# Binding a greasy surface edged with arginine

How can a small protein cover an apolar surface while also satisfying the charges around it? Hydrocarbon side chains need a close fit, whereas charged groups need water or a polar partner. Our target, an Activator of Hsp90 ATPase homologue 1/2-like C-terminal domain-containing protein from Planctomycetota, poses this problem with a site rich in leucine, isoleucine, aromatic rings and arginine.

Target sequence: MTCLRVERVYPHPRELLWRALTERELLGRWLMPNDFEPVVGHRFTFRTEPGPGFDGIVHCEVLELVEGQRLRIRWVGGPIDTEVTFSLSDTEGGTRLVVEQTGFRGLRAWIVARILAIGNRSIYGRRLPALLDSMDTDDATVGDSNDPDCMTREQSLWERLLGLLSNRR

The starting binder is a 63-residue miniprotein with three helices: DDEDDFDEEEWEEIFKIMKKENISSEEVESLMAFGGNLFFPGPFPDSSRFRRFFERFMEELES

Folding the sequences together gives this model.
Amino acid sequence: MTCLRVERVYPHPRELLWRALTERELLGRWLMPNDFEPVVGHRFTFRTEPGPGFDGIVHCEVLELVEGQRLRIRWVGGPIDTEVTFSLSDTEGGTRLVVEQTGFRGLRAWIVARILAIGNRSIYGRRLPALLDSMDTDDATVGDSNDPDCMTREQSLWERLLGLLSNRR
Amino acid sequence: DDEDDFDEEEWEEIFKIMKKENISSEEVESLMAFGGNLFFPGPFPDSSRFRRFFERFMEELES
């Protein structure tokens, strides 16, 4: 029953959005570090900071790939084992992206789905548009996103929150 | 300041469900770590308002 859905129109060509969804380096900039390859059956991971009960690794597999139109992946991490489908289509304002995540089962997965719904607004409303805008102006400055020091300098919000909880004990 | 996306009602709804379903404080930490660490910068507002809100929730949960 539980399904997450995001629909947004971006003022960019569909080919640019397709690159953002399928190029490992670009995915690392707006979503997470990864070893994605655009090949059906390719298994890969997204990686983030570990926390209580979570090793920081999302296990994925490319399930469907229709060039410039649709990418579907398996997304397994924490209490969820879901499928995410990214769909692109042309529209008057640019490109429409629909992102649907299905397969949430049980209370814990439902709770995570609600947290993801909040985070999806930031991801698709801020991070992805910012990446797309930078790709239109100067691709050379975009390349420094793969700097390991840049990735290690930022603390997760959970690490800051854990510090607060630890002080309580 | 206009970067504060903290919507208290939205988070309160999530926390009320965890409390209603008797989710332990340890498990709340696990679910929050999973959800928060996936979104960098995450769904957790970086503000004292969210911090105080969450601390009150954890305190209520353990009472």

All structures and changes in binding described here are predictions, not measurements. Each design is compared with the template, the best binder so far, and its substitutions are kept only if it becomes the new template. Substitutions always refer to the binder.

## 1. Positions 14 and 31

Together, p.Ile14Phe and p.Leu31Val are predicted to weaken binding greatly. In the template, Ile14 of helix 1 rests on target Arg114 and Ile115, and Leu31 of helix 2 on target Arg108 and Ile111. The altered binder cannot be placed reliably, so its contacts offer no explanation.

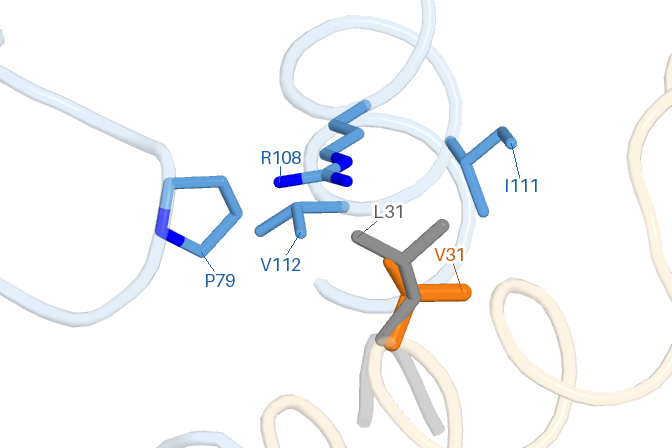
The p.Leu31Val substitution near target Arg108, Ile111 and Val112, with the old side chain gray, the new one orange and target residues blue. The close-ups each come from a single predicted structure, whose polar contacts are dashed; the text goes by what most predictions agree on, which may be fewer bonds.

## 2. Positions 17 and 38

The design with p.Ile17Val and p.Leu38Met ranks higher. Val17 keeps its predecessor's contact with target Trp110. In helix 2, Leu38 touches target Trp75 and Leu116, and methionine extends this to Val58, Gly77 and Ile80. Its flexible, unbranched chain plausibly fills this apolar pocket better, although neither substitution is tested alone. This becomes the template.

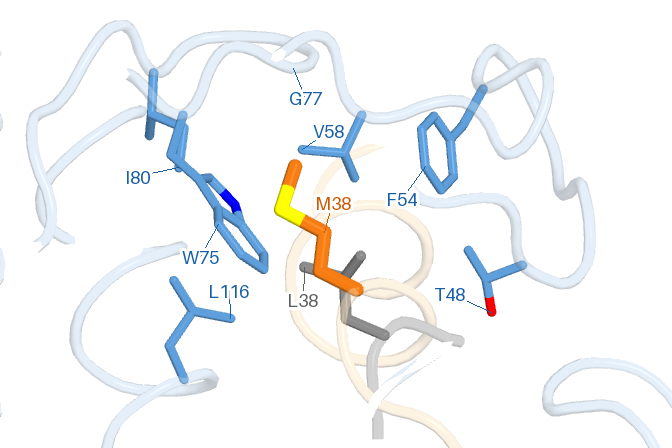
The p.Leu38Met substitution among target Val58, Trp75, Gly77, Ile80 and Leu116.

## 3. Positions 18, 29, 42 and 51

Combining p.Met18Asp, p.Glu29Met, p.Gly42Glu and p.Arg51Asp is predicted to destabilize the complex. Glu42 and Asp51 form salt bridges with target Arg126 and Arg160, and Met29 reaches target Trp158. However, Asp18 gives up methionine's hold on target Ile111, and the binder shifts, breaking the bridge from its Glu10 to target Arg121. These losses seem to outweigh the gains.

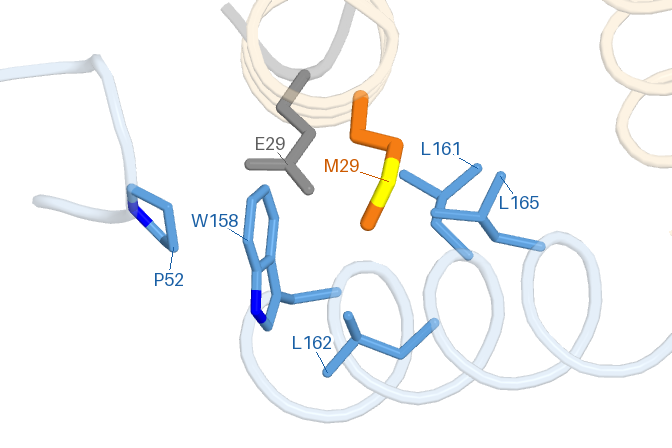
The p.Glu29Met substitution beside target Pro52, Trp158, Leu161, Leu162 and Leu165.

## 4. Positions 13, 44, 46 and 54

With p.Glu13Val, p.Phe44Tyr, p.Asp46Gln and p.Phe54Met, the design ranks lower. Valine cannot keep Glu13's salt bridge to target Arg114. Tyr44 moves from target Leu157 to Trp158, while Gln46 takes over Leu157. In helix 3, Met54 only grazes target Leu165, where phenylalanine sits against Leu161. Lost charge pairing and looser packing may both contribute.

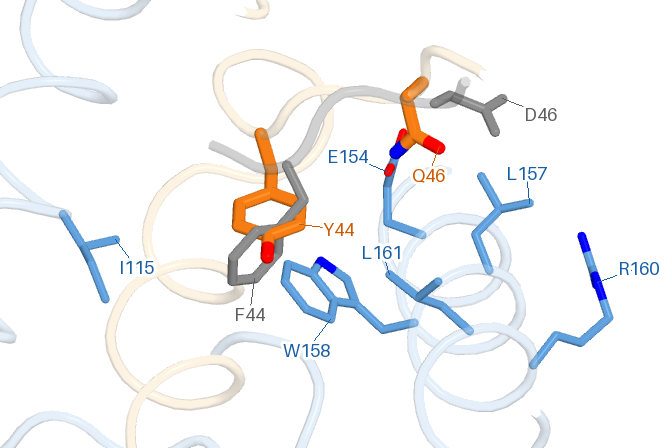
The p.Phe44Tyr and p.Asp46Gln substitutions near target Leu157, Trp158 and Arg160.

## 5. Positions 13 and 50

The pair p.Glu13Gly and p.Phe50Leu is predicted to weaken binding. The bridge to target Arg114 disappears again, and glycine generally makes helices less stable. Leu50 contacts target Leu157 in place of Leu161. Farther away, binder Met38 loses target Gly77, Ile80 and Leu116, suggesting that the effects spread across the interface.

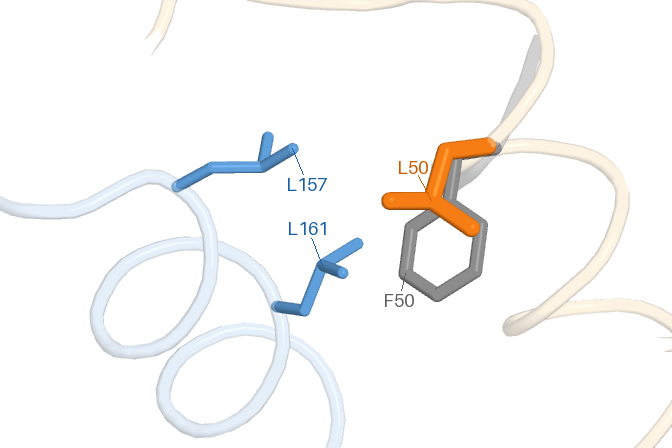
The p.Phe50Leu substitution beside target Leu157 and Leu161.

## 6. Positions 5, 33, 40 and 54

Introducing p.Asp5Asn, p.Ala33Met, p.Phe40Leu and p.Phe54Ala drops the design far below the template. Neutral Asn5 loses the salt bridge to target Arg126, position 40 loses its backbone hydrogen bond to target Arg127, and Ala54 no longer reaches target Leu161. Met33 finds target Trp158 and Leu162, but this apparently cannot compensate in a binder that has also shifted.

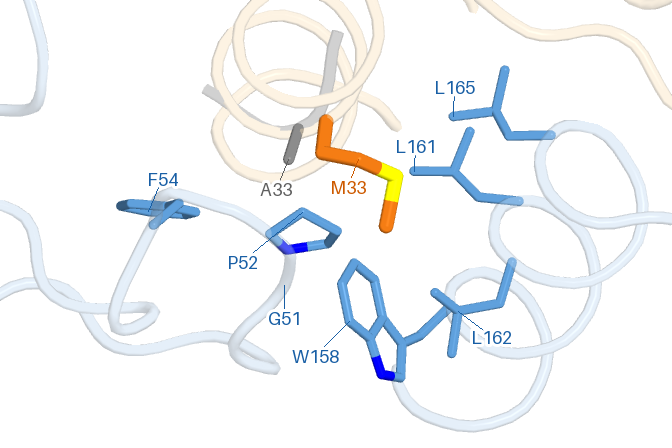
The p.Ala33Met substitution near target Gly51, Trp158 and Leu162.

## 7. Positions 10, 13, 39 and 44

The set p.Glu10Asp, p.Glu13Leu, p.Phe39Ile and p.Phe44Met ranks lower. Asp10 pairs with both target Arg114 and Arg121, as Leu13 trades Arg114 for Trp110. Met44 stays on target Leu157. Ile39 retains target Leu116, Gly119 and Ile123 but loses target Leu31. Most local contacts thus have replacements, and the cost may lie in a shifted pose that separates binder Met38 from target Gly77 and Ile80.

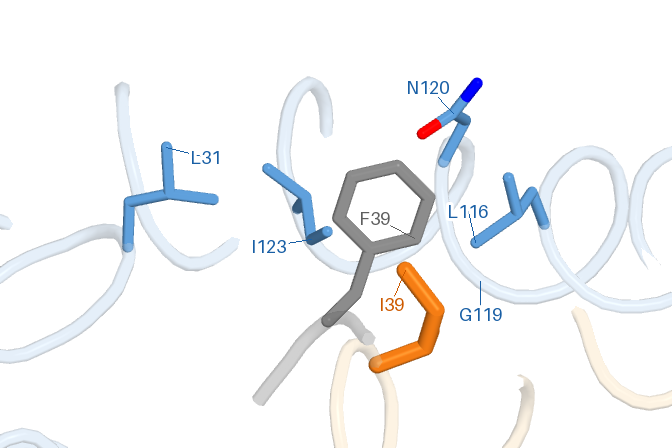
The p.Phe39Ile substitution among target Leu31, Leu116, Gly119 and Ile123.

## 8. Positions 29, 34, 37 and 39

Making p.Glu29Ala, p.Phe34Thr, p.Asn37Gly and p.Phe39Met leaves predicted binding about unchanged, so the template stands. Ala29 still touches target Pro52. Thr34 leaves target Gly53, Gly78 and Pro79, keeps target Phe54 and gains Val112. Gly37 preserves the hydrogen bond to target Thr48, which needs only backbone, and Met39 lies on target Ile115 and Gly119. The large original side chains appear replaceable, at least in this combination.

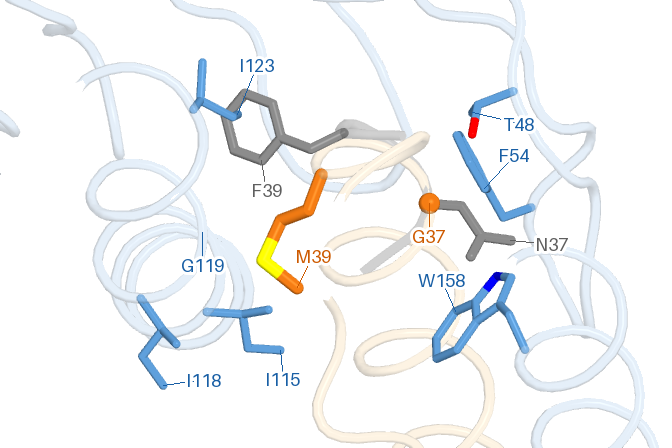
The p.Asn37Gly and p.Phe39Met substitutions near target Thr48, Ile115 and Gly119.

## 9. Positions 31 and 37

The substitutions p.Leu31Phe and p.Asn37Tyr are predicted to destabilize the complex. Phe31 adds contacts with target Pro79 and Val112. Tyr37, however, merely leans on target Thr48, without the hydrogen bonds that position 37 makes to target Thr48 and Glu49 in the template. Binder Met38 also loses target Gly77 and Leu116. The added rings may prevent helix 2 from seating closely.

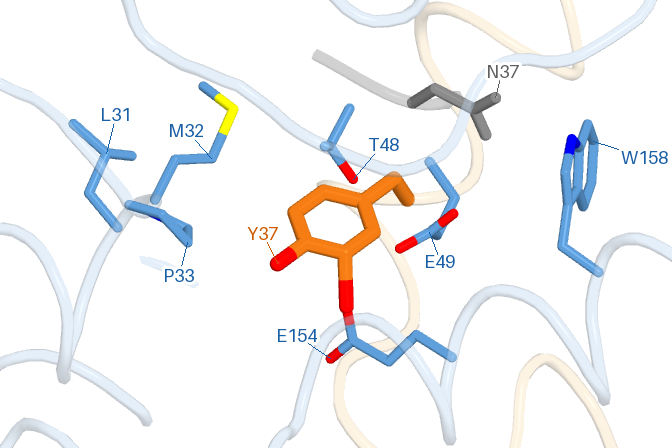
The p.Asn37Tyr substitution beside target Thr48 and Glu49.

## 10. Positions 32, 35, 41 and 50

A design carrying p.Met32Leu, p.Gly35Ala, p.Pro41Phe and p.Phe50Leu ranks lower. Leu32 and Ala35 turn glancing contacts with target Ile115 into firmer ones. But Phe41 loses proline's contacts with target Arg127 and Glu154, Leu50 loses target Leu161, and the binder shifts. Even an added methyl group needs room, so closer local packing may come at a price elsewhere.

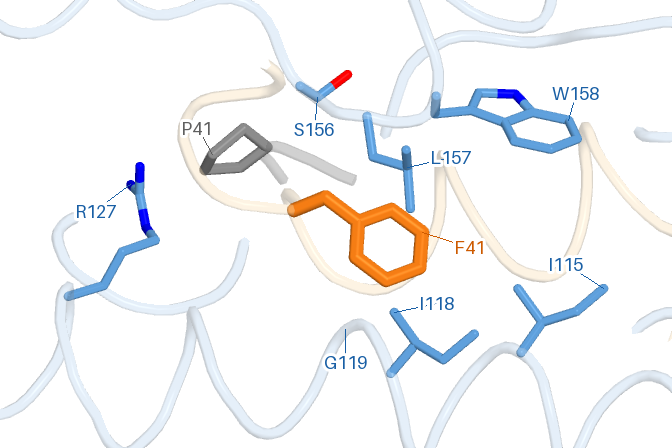
The p.Pro41Phe substitution, with target Ile118, Gly119 and Arg127.

## 11. Positions 31, 39, 46 and 50

Taken together, p.Leu31Met, p.Phe39Leu, p.Asp46Leu and p.Phe50Arg are predicted to weaken binding sharply. Met31 gains target Val112, and Leu39 exchanges target Leu31 for Ile115. Leu46 lies against target Arg160 but cannot balance its charge, while Arg50 abandons target Leu161. Removing an acid and adding a base plausibly suits this arginine-bearing region poorly, although the accompanying shift in pose obscures the cause.

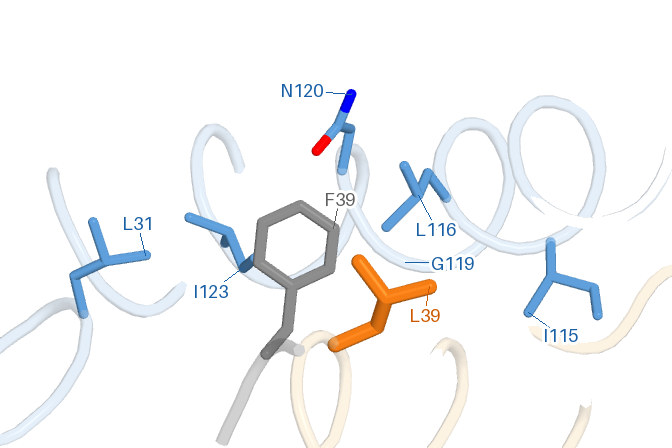
The p.Phe39Leu substitution among target Leu31, Ile115, Leu116, Gly119 and Ile123.

## 12. Positions 29, 33, 40 and 43

With p.Glu29Ala, p.Ala33Ser, p.Phe40Glu and p.Pro43Asp, the binder ranks lower. Ala29 and Ser33 stay on target Pro52 and Gly51. Asp43 leaves target Ile118 and Gly119 for a hydrogen bond to Ser122 and a salt bridge to Arg127. Glu40 touches target Arg127 but loses the backbone hydrogen bond, and binder Met38 loses target Gly77 and Ile80. The new polar contacts may not repay these losses.

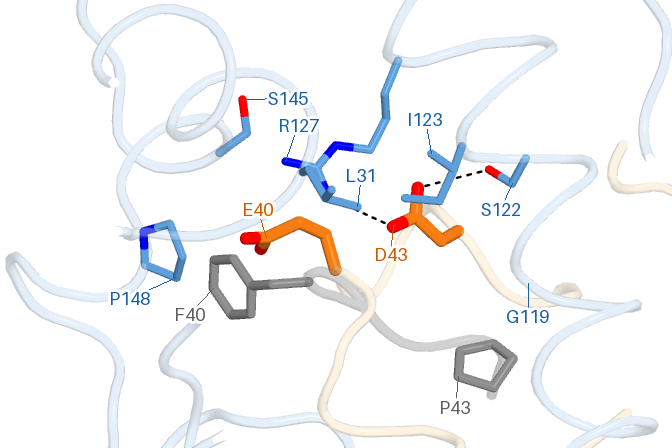
The p.Phe40Glu and p.Pro43Asp substitutions near target Ser122 and Arg127.

## 13. Positions 21, 32, 41 and 44

The combination p.Glu21Lys, p.Met32Gly, p.Pro41Leu and p.Phe44Trp is predicted to destabilize the complex severely. Lys21 remains on target Leu107, and the Gly32 backbone hydrogen-bonds to target Trp158. Leu41 and Trp44 only brush target Arg127 and Leu157, which their predecessors contact well, and binder Phe40 loses its hydrogen bond to Arg127. The loop after helix 2 seems to fit less well, though these contacts hardly explain so large a drop.

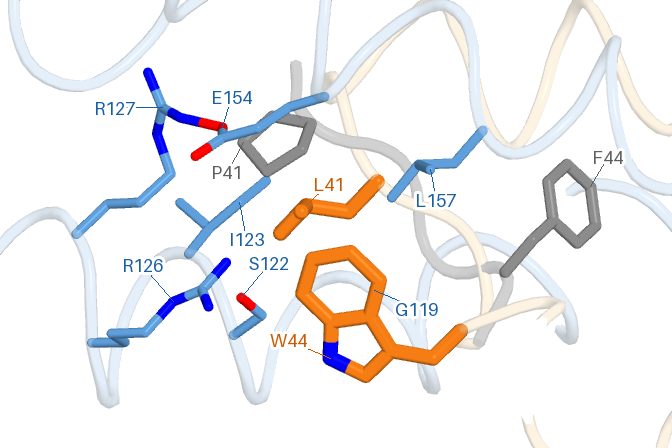
The p.Pro41Leu and p.Phe44Trp substitutions near target Arg127, Glu154 and Leu157.

## 14. Positions 32 and 39

Pairing p.Met32Leu with p.Phe39Trp is predicted to weaken binding. Leu32 settles on target Trp158. The larger ring at 39 gains target Ile115 and Ile118 but loses target Leu31, and neighboring Met38 loses target Ile80. Touching more residues need not mean a better fit.

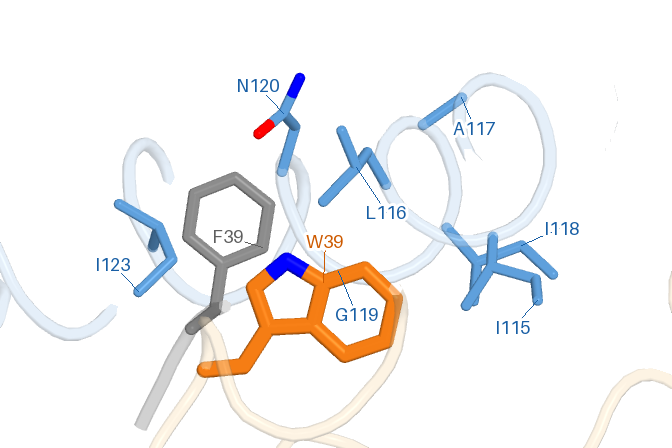
The p.Phe39Trp substitution against target Ile115, Leu116, Ile118, Gly119 and Ile123.

## 15. Positions 29, 34, 39 and 42

Applying p.Glu29Ala, p.Phe34Thr, p.Phe39Ser and p.Gly42Ser is predicted to strengthen binding. Ala29 keeps target Pro52, and Thr34 again sits on target Phe54 and Val112. Ser39 only skims the target helix around Leu116 and Gly119, and Ser42 has no lasting partner. Binder Met38 now also reaches target Phe54, so smaller neighbors may let it settle better. Design 8 shares the first two substitutions without a gain, suggesting that the differences at 37, 39 or 42 matter. This becomes the template.

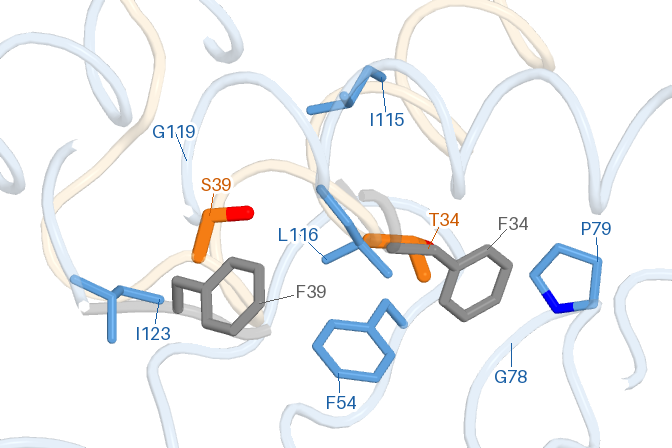
The p.Phe34Thr and p.Phe39Ser substitutions near target Phe54, Leu116 and Gly119.

## 16. Positions 13, 14, 23 and 29

The design with p.Glu13Ile, p.Ile14Met, p.Ile23Leu and p.Ala29His ranks lower. Ile13 forfeits the bridge to target Arg114, and Met14 moves from Arg114 to target Ile111 and Ile115. Leu23 stays on target Leu107, but His29 loses target Pro52. Binder Trp11 and Glu27 also lose packing against target Ile115 and Arg108, respectively, which suggests a looser grip along this target helix.

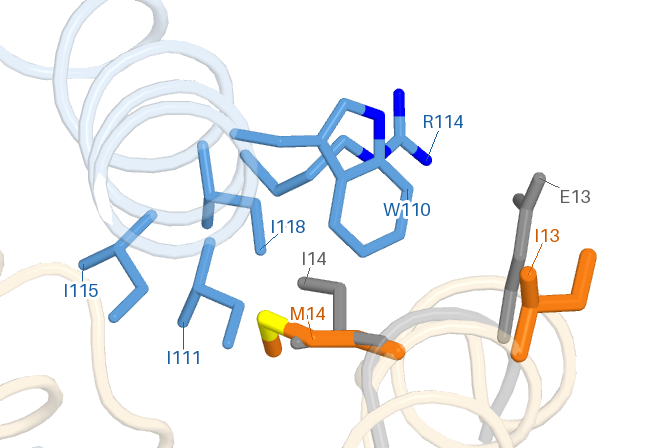
The p.Ile14Met and p.Glu13Ile substitutions beside target Ile111, Arg114 and Ile115.

## 17. Positions 37, 40, 41 and 43

Together, p.Asn37Gly, p.Phe40Met, p.Pro41Gln and p.Pro43Asp are predicted to stabilize the complex. Gly37 sheds asparagine's other contacts but keeps the backbone bond to target Thr48. Met40 covers target Ile115, Ile118 and Gly119 and restores the backbone bond to Arg127. Gln41 also hydrogen-bonds to target Arg127, while Asp43 bonds to target Ser122 and forms salt bridges with Arg126 and Arg127.

Asp43 also appears in design 12, on a different template and with glutamate at 40. Here methionine takes over the apolar patch that Pro43 vacates, which may explain the different result. This becomes the template.

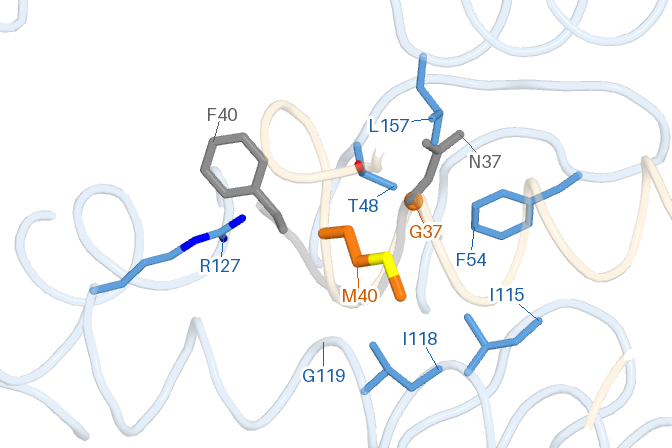
The p.Phe40Met and p.Asn37Gly substitutions with target Thr48, Ile115, Ile118, Gly119 and Arg127.

## What the target wants from a binder

Design 17 is the best overall and ranks far above the start, with a confidently predicted interface. It carries the substitutions of designs 2, 15 and 17.

Final sequence: DDEDDFDEEEWEEIFKVMKKENISSEEVASLMATGGGMSMQSDFPDSSRFRRFFERFMEELES

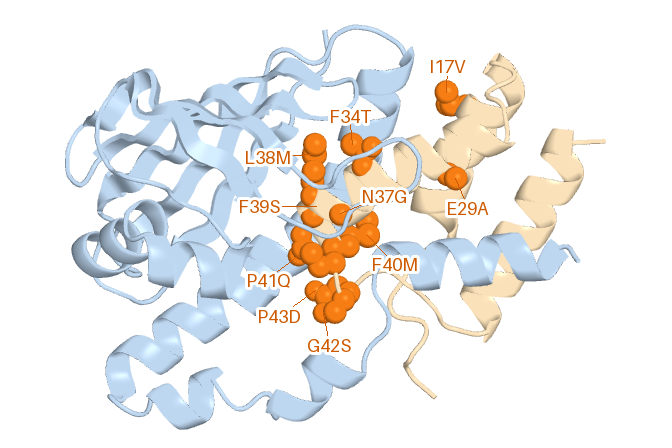
The final complex, with the target pale blue, the binder pale orange and side chains that differ from the start shown as orange spheres.

The predictions favor a flexible apolar side chain at binder position 38, where methionine reaches target Phe54, Val58, Trp75, Gly77, Ile80 and Leu116. Its neighbors in the best design are small: Thr34, Ser39 and Gly37, whose backbone bonds to target Thr48. Binder Trp11, Ile14, Val17, Met18, Leu31 and Met40 cover the target helix from Arg108 to Gly119, while binder Phe44 and Phe54 cover target Leu161 and Leu165.

At the rim, the predictions favor acids facing arginine. Binder Glu10, Glu27, Asp46 and Glu62 pair with target Arg121, Arg108, Arg160 and Arg168, respectively, and binder Asp43 and Gln41 engage Arg127. Every design replacing binder Glu13 ranks lower, although its salt bridge is not a steady feature of the final complex.

The predictions discourage enlarging the side chains around binder Met38, placing charge at apolar positions such as 18 and 50, and accepting new contacts that pull Met38 from its pocket. Because substitutions always come in groups, these preferences are inferences about combinations, and actual binding remains untested.